# Designing a minibinder against a cyclophilin-like domain

The target, a cyclophilin-like domain-containing protein from the Terrabacteria group: MFLWDMDSIRPLTEKAYEVSTADKITIEANGRIMTATIENNSSAQALLELLRESPITVQMHDYGNFEKVGGLGAALPRNDEEITTEPGDLILYQGNQITIYYDTNTWSFTRLGKIDNITQSELMDILGDGDVTVTFSLHDAQH

The starting binder, 77 residues long: QRKRRLRQLRKMKKIAEEIIELDPDNEDAYQVLSKVAKMEEKGEAPSRSVAARLFFPPLRAAGNDNGEAQVDAFMAQ

This is the structural model for those sequences.
Amino acid sequence: MFLWDMDSIRPLTEKAYEVSTADKITIEANGRIMTATIENNSSAQALLELLRESPITVQMHDYGNFEKVGGLGAALPRNDEEITTEPGDLILYQGNQITIYYDTNTWSFTRLGKIDNITQSELMDILGDGDVTVTFSLHDAQH
Amino acid sequence: QRKRRLRQLRKMKKIAEEIIELDPDNEDAYQVLSKVAKMEEKGEAPSRSVAARLFFPPLRAAGNDNGEAQVDAFMAQ
């Protein structure tokens, strides 16, 4: 018997209320936790829908010395525009790749959100060099 | 310095055009052409980020990490 199952069960009405009141997500990497504010667009809202079902763990790698990128495992609506990134920007690339920017890049991207209250150096310290496993989940509105 | 900048931009344009010829659906290659044109107009040097799009995609196959070295070599020319 799997002891974990009892802790996973939640009433449907509580899940709905939590999602409707929280436009934030939790990002965990290397044992560190960050909070991000989610954009108000169809792409970002679709990400929230995926996270309502379960957390998403992404195997990310460094690209171009400005971002960590990984396959999302799903295709989301695209709202691409020319964007100059800043440290903490969460970006959807070509509908199916999620990225965390820690430096500047200007390209055709879809905004998903931005990590709250973080500097470039703190973000780079949390993400580390090279590959990183990142877990995205709904933010606990109780905090 | 001016000659180097113009040489790099011309090479990027040529590479992007070759990519489009082989893969007309490559969205990044068309963007590189647009950015190269703006850099030429404004006298700007190519950025590493734009060059990287010519050498490898953000998601790469396991065991193939040659793209970063190619970008480094290009930027050092």
């Amino acid at each position: 018997m799997f002891l974990w199952d009892m802790d996973s069960i939640r009433p449907l009405t509580e899940k709905a209320y939590e999602v409707s009141t929280a436009d934030k997500i939790t990002i965990e990497a290397n044992g560190r936790i960050m909070t991000a504010t989610i954009e108000n667009n169809s792409s970002a809202q679709a990400l929230l829908e995926l996270l309502r079902e379960s957390p998403i763990t992404v195997q990310m790698h460094d690209y171009g010395n400005f971002e960590k990128v990984g396959g999302l495992g799903a295709a989301l609506p695209r709202n691409d525009e020319e964007i100059t990134t800043e440290p903490g920007d969460l970006i959807l690339y070509q509908g199916n790749q999620i990225t965390i920017y820690y430096d500047t890049n200007t390209w055709s991207f879809t905004r998903l959100g931005k990590i709250d209250n973080i500097t470039q150096s703190e973000l780079m310290d949390i993400l580390g060099d090279g590959d990183v496993t990142v877990t995205f989940s709904l933010h606990d509105a109780q905090h | 310095q001016r000659k180097r900048r113009l040489r790099q931009l011309r090479k990027m344009k040529k590479i992007a055009e070759e990519i489009i010829e082989l893969d007309p659906d490559n969205e990044d290659a068309y963007q590189v052409l647009s950015k190269v044109a703006k850099m030429e107009e404004k006298g700007e040097a190519p950025s590493r980020s734009v060059a990287a799009r010519l050498f490898f995609p953000p998601l790469r196959a396991a065991g193939n990490d040659n793209g970063e070295a190619q970008v480094d070599a290009f930027m050092a020319q």

The site lay mostly on the target's strands. It offered aromatic side chains (Y63, F66, Y93, W107) and charged ones (D62, E67, R78, E82), and the binder met it with helices 2, 3 and 4. Nothing here was measured: every structure and binding effect was computed.

## Step 1: F56E and P58V

Binder F56 lay against target Y63 and hydrogen-bonded to it through the backbone, while P58 touched target H61, Y63, V69 and Y93. With both swapped, computed binding fell sharply and no reliable pose emerged. Putting a carboxylate in place of a ring at this aromatic patch may have been costly.

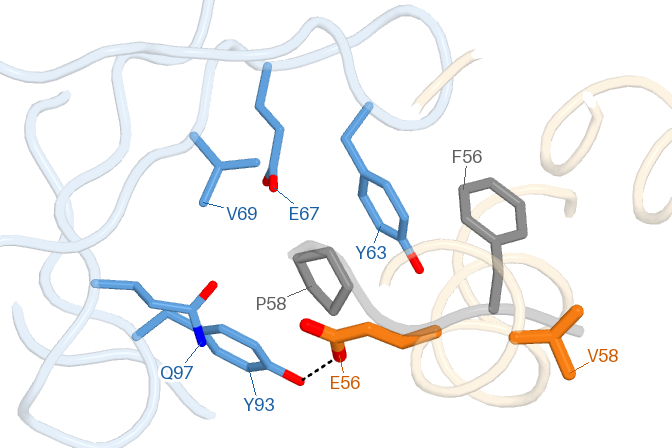
F56E and P58V near target Y63, V69 and Y93, with old side chains gray, new ones orange and target residues blue. Only one of the repeated predictions is pictured each time, with dashes for its possible hydrogen bonds; the text counts only contacts that most of the models share.

## Step 2: P57Y and L59I

Binder P57 grazed target Y63, and L59 rested on target G70 and Q97. The variant was predicted to bind worse. Its placement was uncertain, so contacts could not explain the loss.

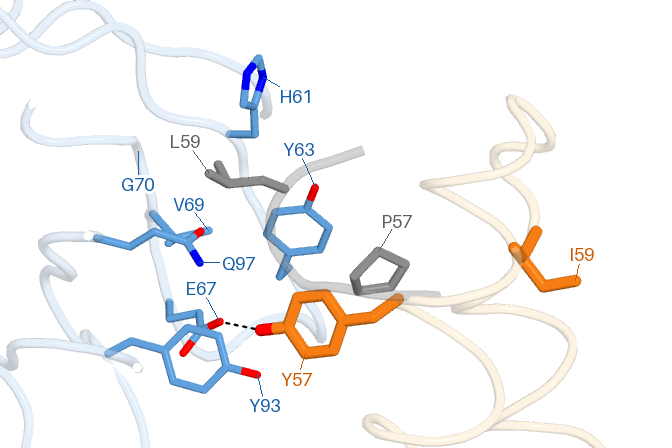
P57Y and L59I near target Y63, G70 and Q97.

## Step 3: Q31R

Binder Q31, in helix 2, packed against target W107 and S108 and hydrogen-bonded to the S108 backbone. This single swap raised computed binding greatly and was carried forward.

R31 kept the packing without the hydrogen bond. Nearby, binder D28 gained packing on target Y93 and V32 on W107, though helix 3 lost some contacts. Arginine's long chain and flat, charged tip suit a tryptophan neighbor, which may have helped seat helix 2.

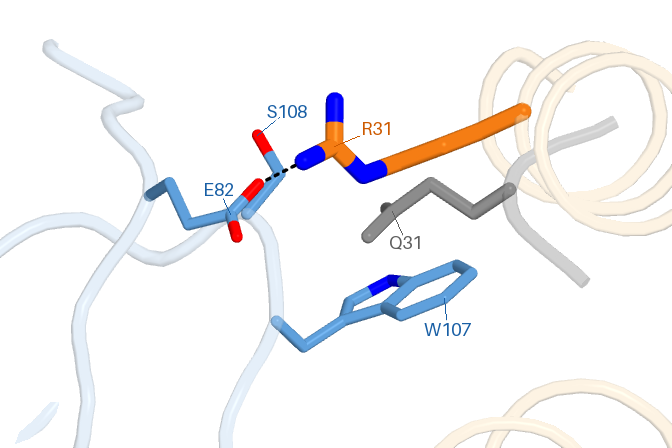
Q31R beside target E82, W107 and S108.

## Step 4: E27Q and R60M

Binder E27 formed a salt bridge with target R78, close to the like-charged D80; binder R60 leaned on target H61. The predicted effect was strongly negative, with no dependable pose. Glutamine cannot form that salt bridge, but losing R60 could also have mattered.

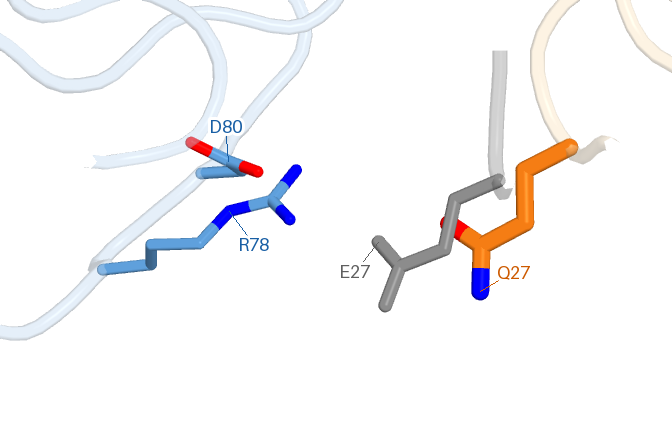
E27Q near target R78 and D80.

## Step 5: R60Y and E68Y

Binder R60 touched target H61, while E68 lay on target Y63 and hydrogen-bonded to the G64 backbone. The double tyrosine variant was far inferior by the score.

Y68 still bonded to G64, but Y60 found no lasting partner. Binder D28 lost its packing on target Y93, and A52 let go of Y63. Gains by binder R53 and P58 apparently did not compensate.

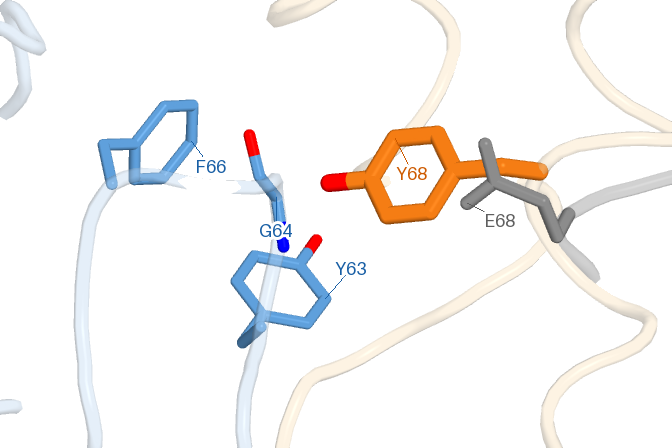
E68Y near target Y63, G64 and F66, with the old binder laid onto the new pose.

## Step 6: V71F

Binder V71, in helix 4, only brushed target Y63. Phenylalanine here made a much poorer predicted binder, without a trustworthy pose. The ring may have fitted badly in this particular arrangement of the helices.

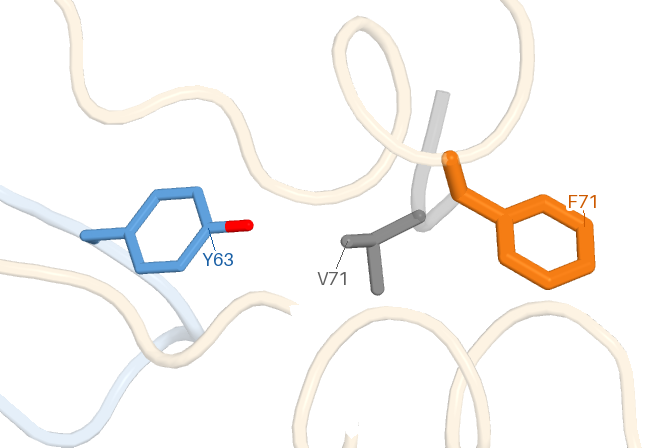
V71F near target Y63, with the variant laid onto the earlier design's pose.

## Step 7: R48I and A61Q

Binder R48 hydrogen-bonded to the target's G64 backbone, and A61 lightly touched target H61. Computed binding went far down, and the complex was unresolved. Isoleucine's side chain cannot donate that bond, though the effects of the two swaps could not be separated.

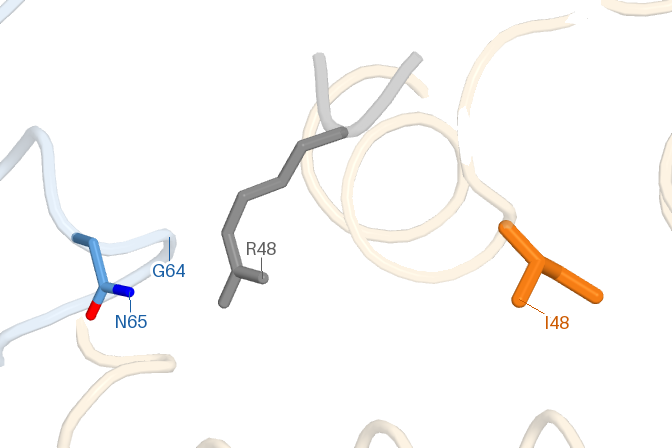
R48I near target G64 and N65, with the variant laid onto the earlier design's pose.

## Step 8: F55Y and E68Y

Binder F55 skimmed target Y63, while E68 contacted Y63 and the G64 backbone. This pair was predicted to bind much worse and gave no settled pose. E68Y had now appeared in two losses, which cast suspicion on it, although it was never tried alone.

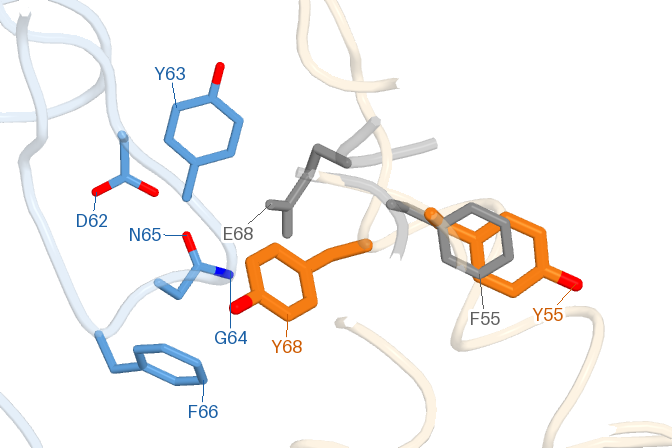
F55Y and E68Y near target Y63, G64 and F66.

## Step 9: F56T and R60Y

In the best design so far, binder F56 packed against target Y63, V69, Y93 and Q97, and R60 against H61. The predicted effect of replacing both was large and negative.

T56 scarcely reached Y63, and Y60 settled on target G71 and Q97. Binder R53 also lost a salt bridge with target E67. Threonine was probably too small to cover the patch that the ring had filled.

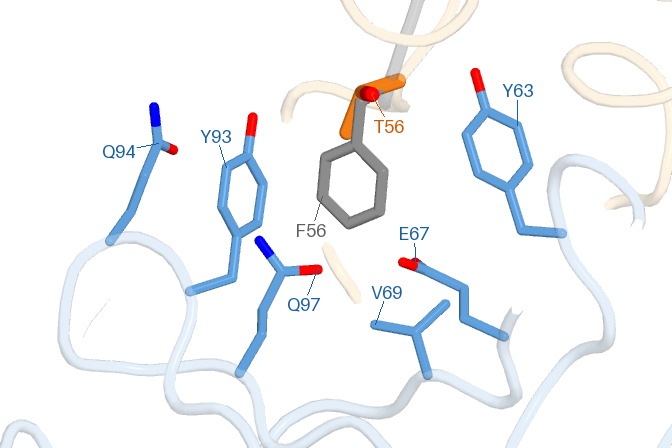
F56T near target Y63, V69, Y93 and Q97.

## Step 10: D28E and K35E

Binder D28 hydrogen-bonded to target Y93, Q94 and W107; K35 paired with target E82 and lay along W107. Computed binding dropped steeply, leaving no credible pose. Reversing the charge at 35 would be expected to repel E82, and a longer acid at 28 might have overshot its partners.

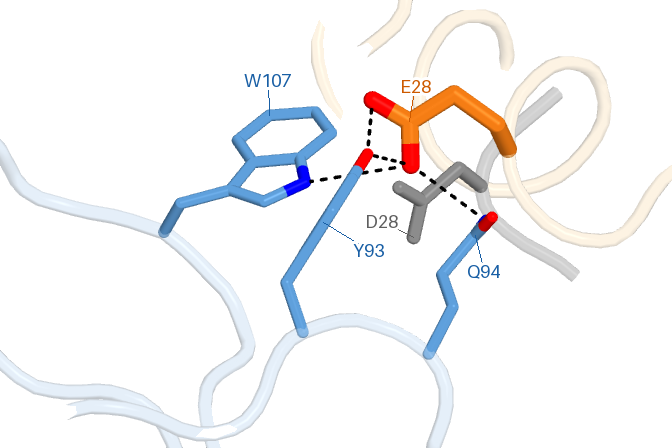
D28E near target Y93, Q94 and W107.

## Step 11: A51V and G67A

Binder A51 had no consistent target contact, and G67 just reached target Y63. The variant was superior by the score, and both swaps were kept.

Neither position changed its contacts, but binder R48 gained packing on target N65 and F66, and S49 on T106. The benefit was probably indirect: alanine favors a helix more than glycine does, and valine may have improved packing within the binder.

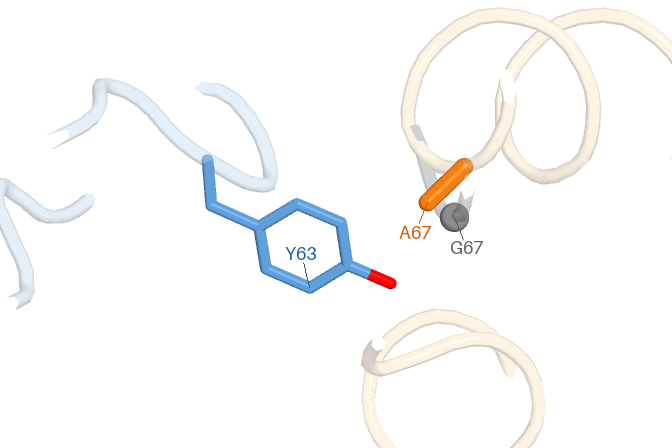
G67A near target Y63.

## Step 12: F56L and L59F

Binder F56 still covered target Y63, V69, Y93 and Q97, while L59 touched Q97. Exchanging the two side chains gave a far poorer predicted binder that could not be placed reliably. Hydrophobicity alone seemed insufficient: leucine may have lacked the flat face needed at 56, or the ring may have crowded 59.

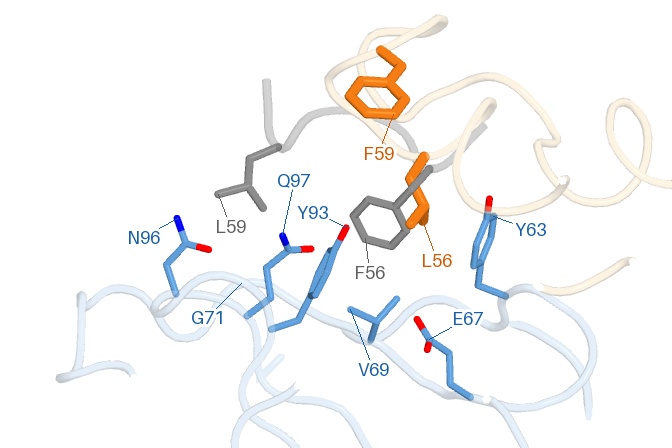
F56L and L59F near target Y63, V69, Y93 and Q97.

## Step 13: D28S and E68K

Binder D28 bonded to target Y93, Q94 and W107, and E68 to the G64 backbone. The result was predicted to bind far worse, with no convincing pose. Serine probably could not sustain aspartate's hydrogen bonds, although the charge reversal at 68 may have contributed.

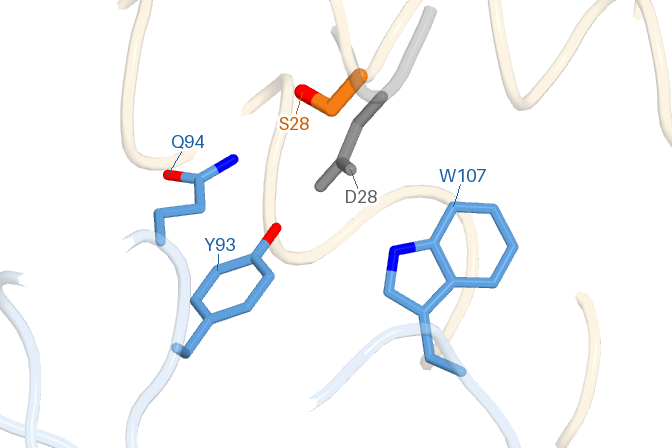
D28S near target Y93, Q94 and W107, with the variant laid onto the earlier design's pose.

## Step 14: P57N and V71F

Binder P57 and V71 both rested on target Y63. Computed binding went up, and this variant became the best design so far.

The pose shifted. N57 hydrogen-bonded to target N105, bonded through its backbone to Y93, and packed on W107. Binder L54 also reached W107, while R48 left the target's G64–F66 stretch. F71 made no persistent target contact.

Replacing proline frees a backbone NH, and asparagine adds a polar amide, which plausibly enabled the new arrangement. V71F alone had lowered computed binding in step 6, but the background differed and P57N was never isolated, so the credit belonged to the pair.

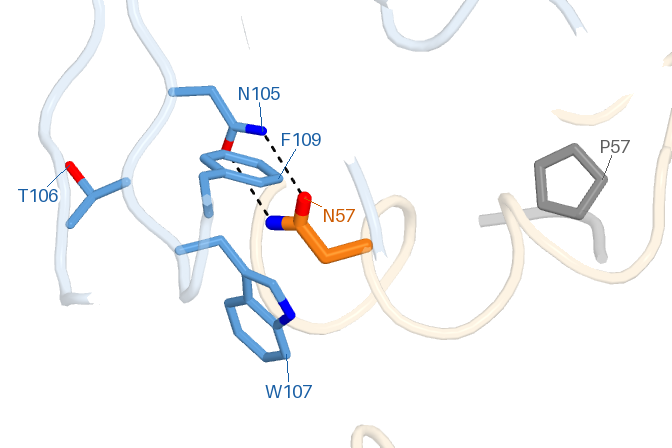
P57N near target N105, T106 and W107, with the old binder laid onto the new pose.

## Step 15: D28G and N57D

Binder D28 bonded to and packed on target Y93 and W107; N57 engaged the same residues and N105. The variant was markedly inferior by the score, and its pose was indeterminate. Glycine removed the side chain at 28, while aspartate at 57 gave up a hydrogen-bond donor and added charge. Either could have been responsible.

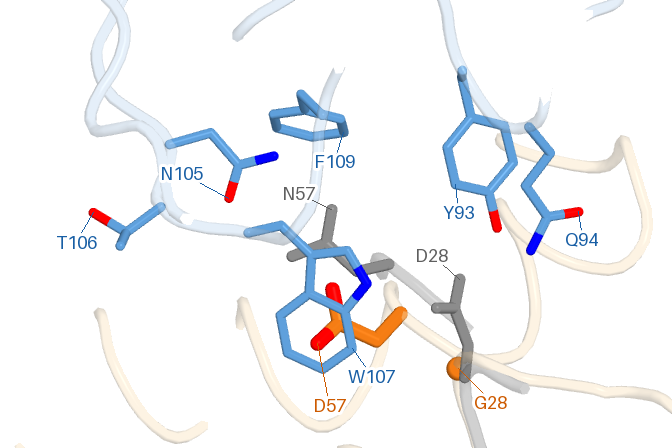
D28G and N57D near target Y93, N105 and W107, with the variant laid onto the earlier design's pose.

## Step 16: V32L

Binder V32 packed against target W107. Despite the modest chemical change, the predicted effect was strongly negative.

L32 made only glancing contact with W107. Binder R31 gained a hydrogen bond to target S108, but N57 lost its bond to Y93 and E68 its bond to G64. The longer side chain probably fitted poorly and nudged the whole interface.

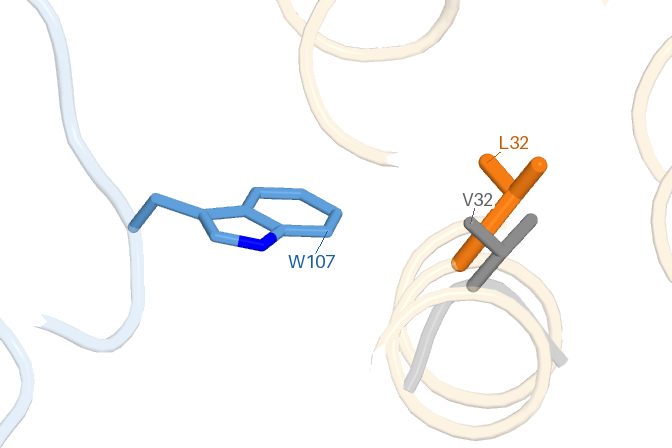
V32L beside target W107.

## The final design

The best design came from step 14 and carried Q31R, A51V, P57N, G67A and V71F. It was predicted to bind far better than the start, with a confidently modelled interface.

Its sequence: QRKRRLRQLRKMKKIAEEIIELDPDNEDAYRVLSKVAKMEEKGEAPSRSVVARLFFNPLRAAGNDNAEAQFDAFMAQ

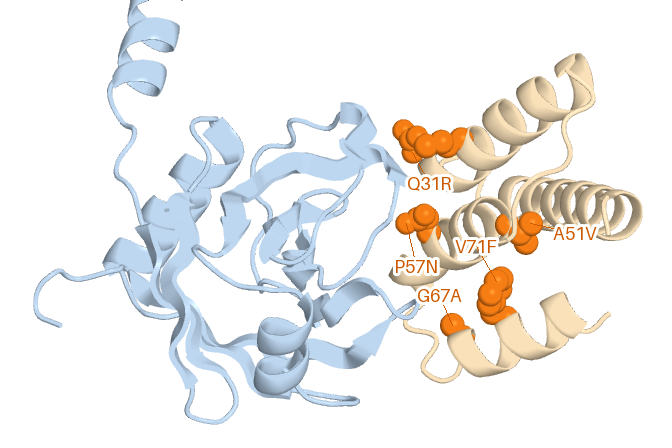
The final complex, with the target pale blue, the binder pale orange and side chains that differ from the start as orange spheres.

## What this target wants from a binder

The predictions favored surrounding target W107 with binder D28, R31, V32, K35, L54 and N57. The clearest evidence, from single swaps, supported arginine over glutamine at 31 and compact valine over leucine at 32. A short acid at 28 and an amide at 57 supplied hydrogen bonds.

Around target Y63, the models favored an aromatic ring at binder 56, with A67 packing nearby and E68 bonding to the G64 backbone. Opposite charges completed the interface: binder E27 with target R78, K35 with E82, and R60 with E67. In the final pose, R60 also lay against target Y63, Y93 and F109.

The predictions argued against lengthening V32, removing the ring at 56, reversing the charge at 35, or replacing D28, R60 or E68. Except for V32, these warnings rested on paired swaps and were less certain for any one position.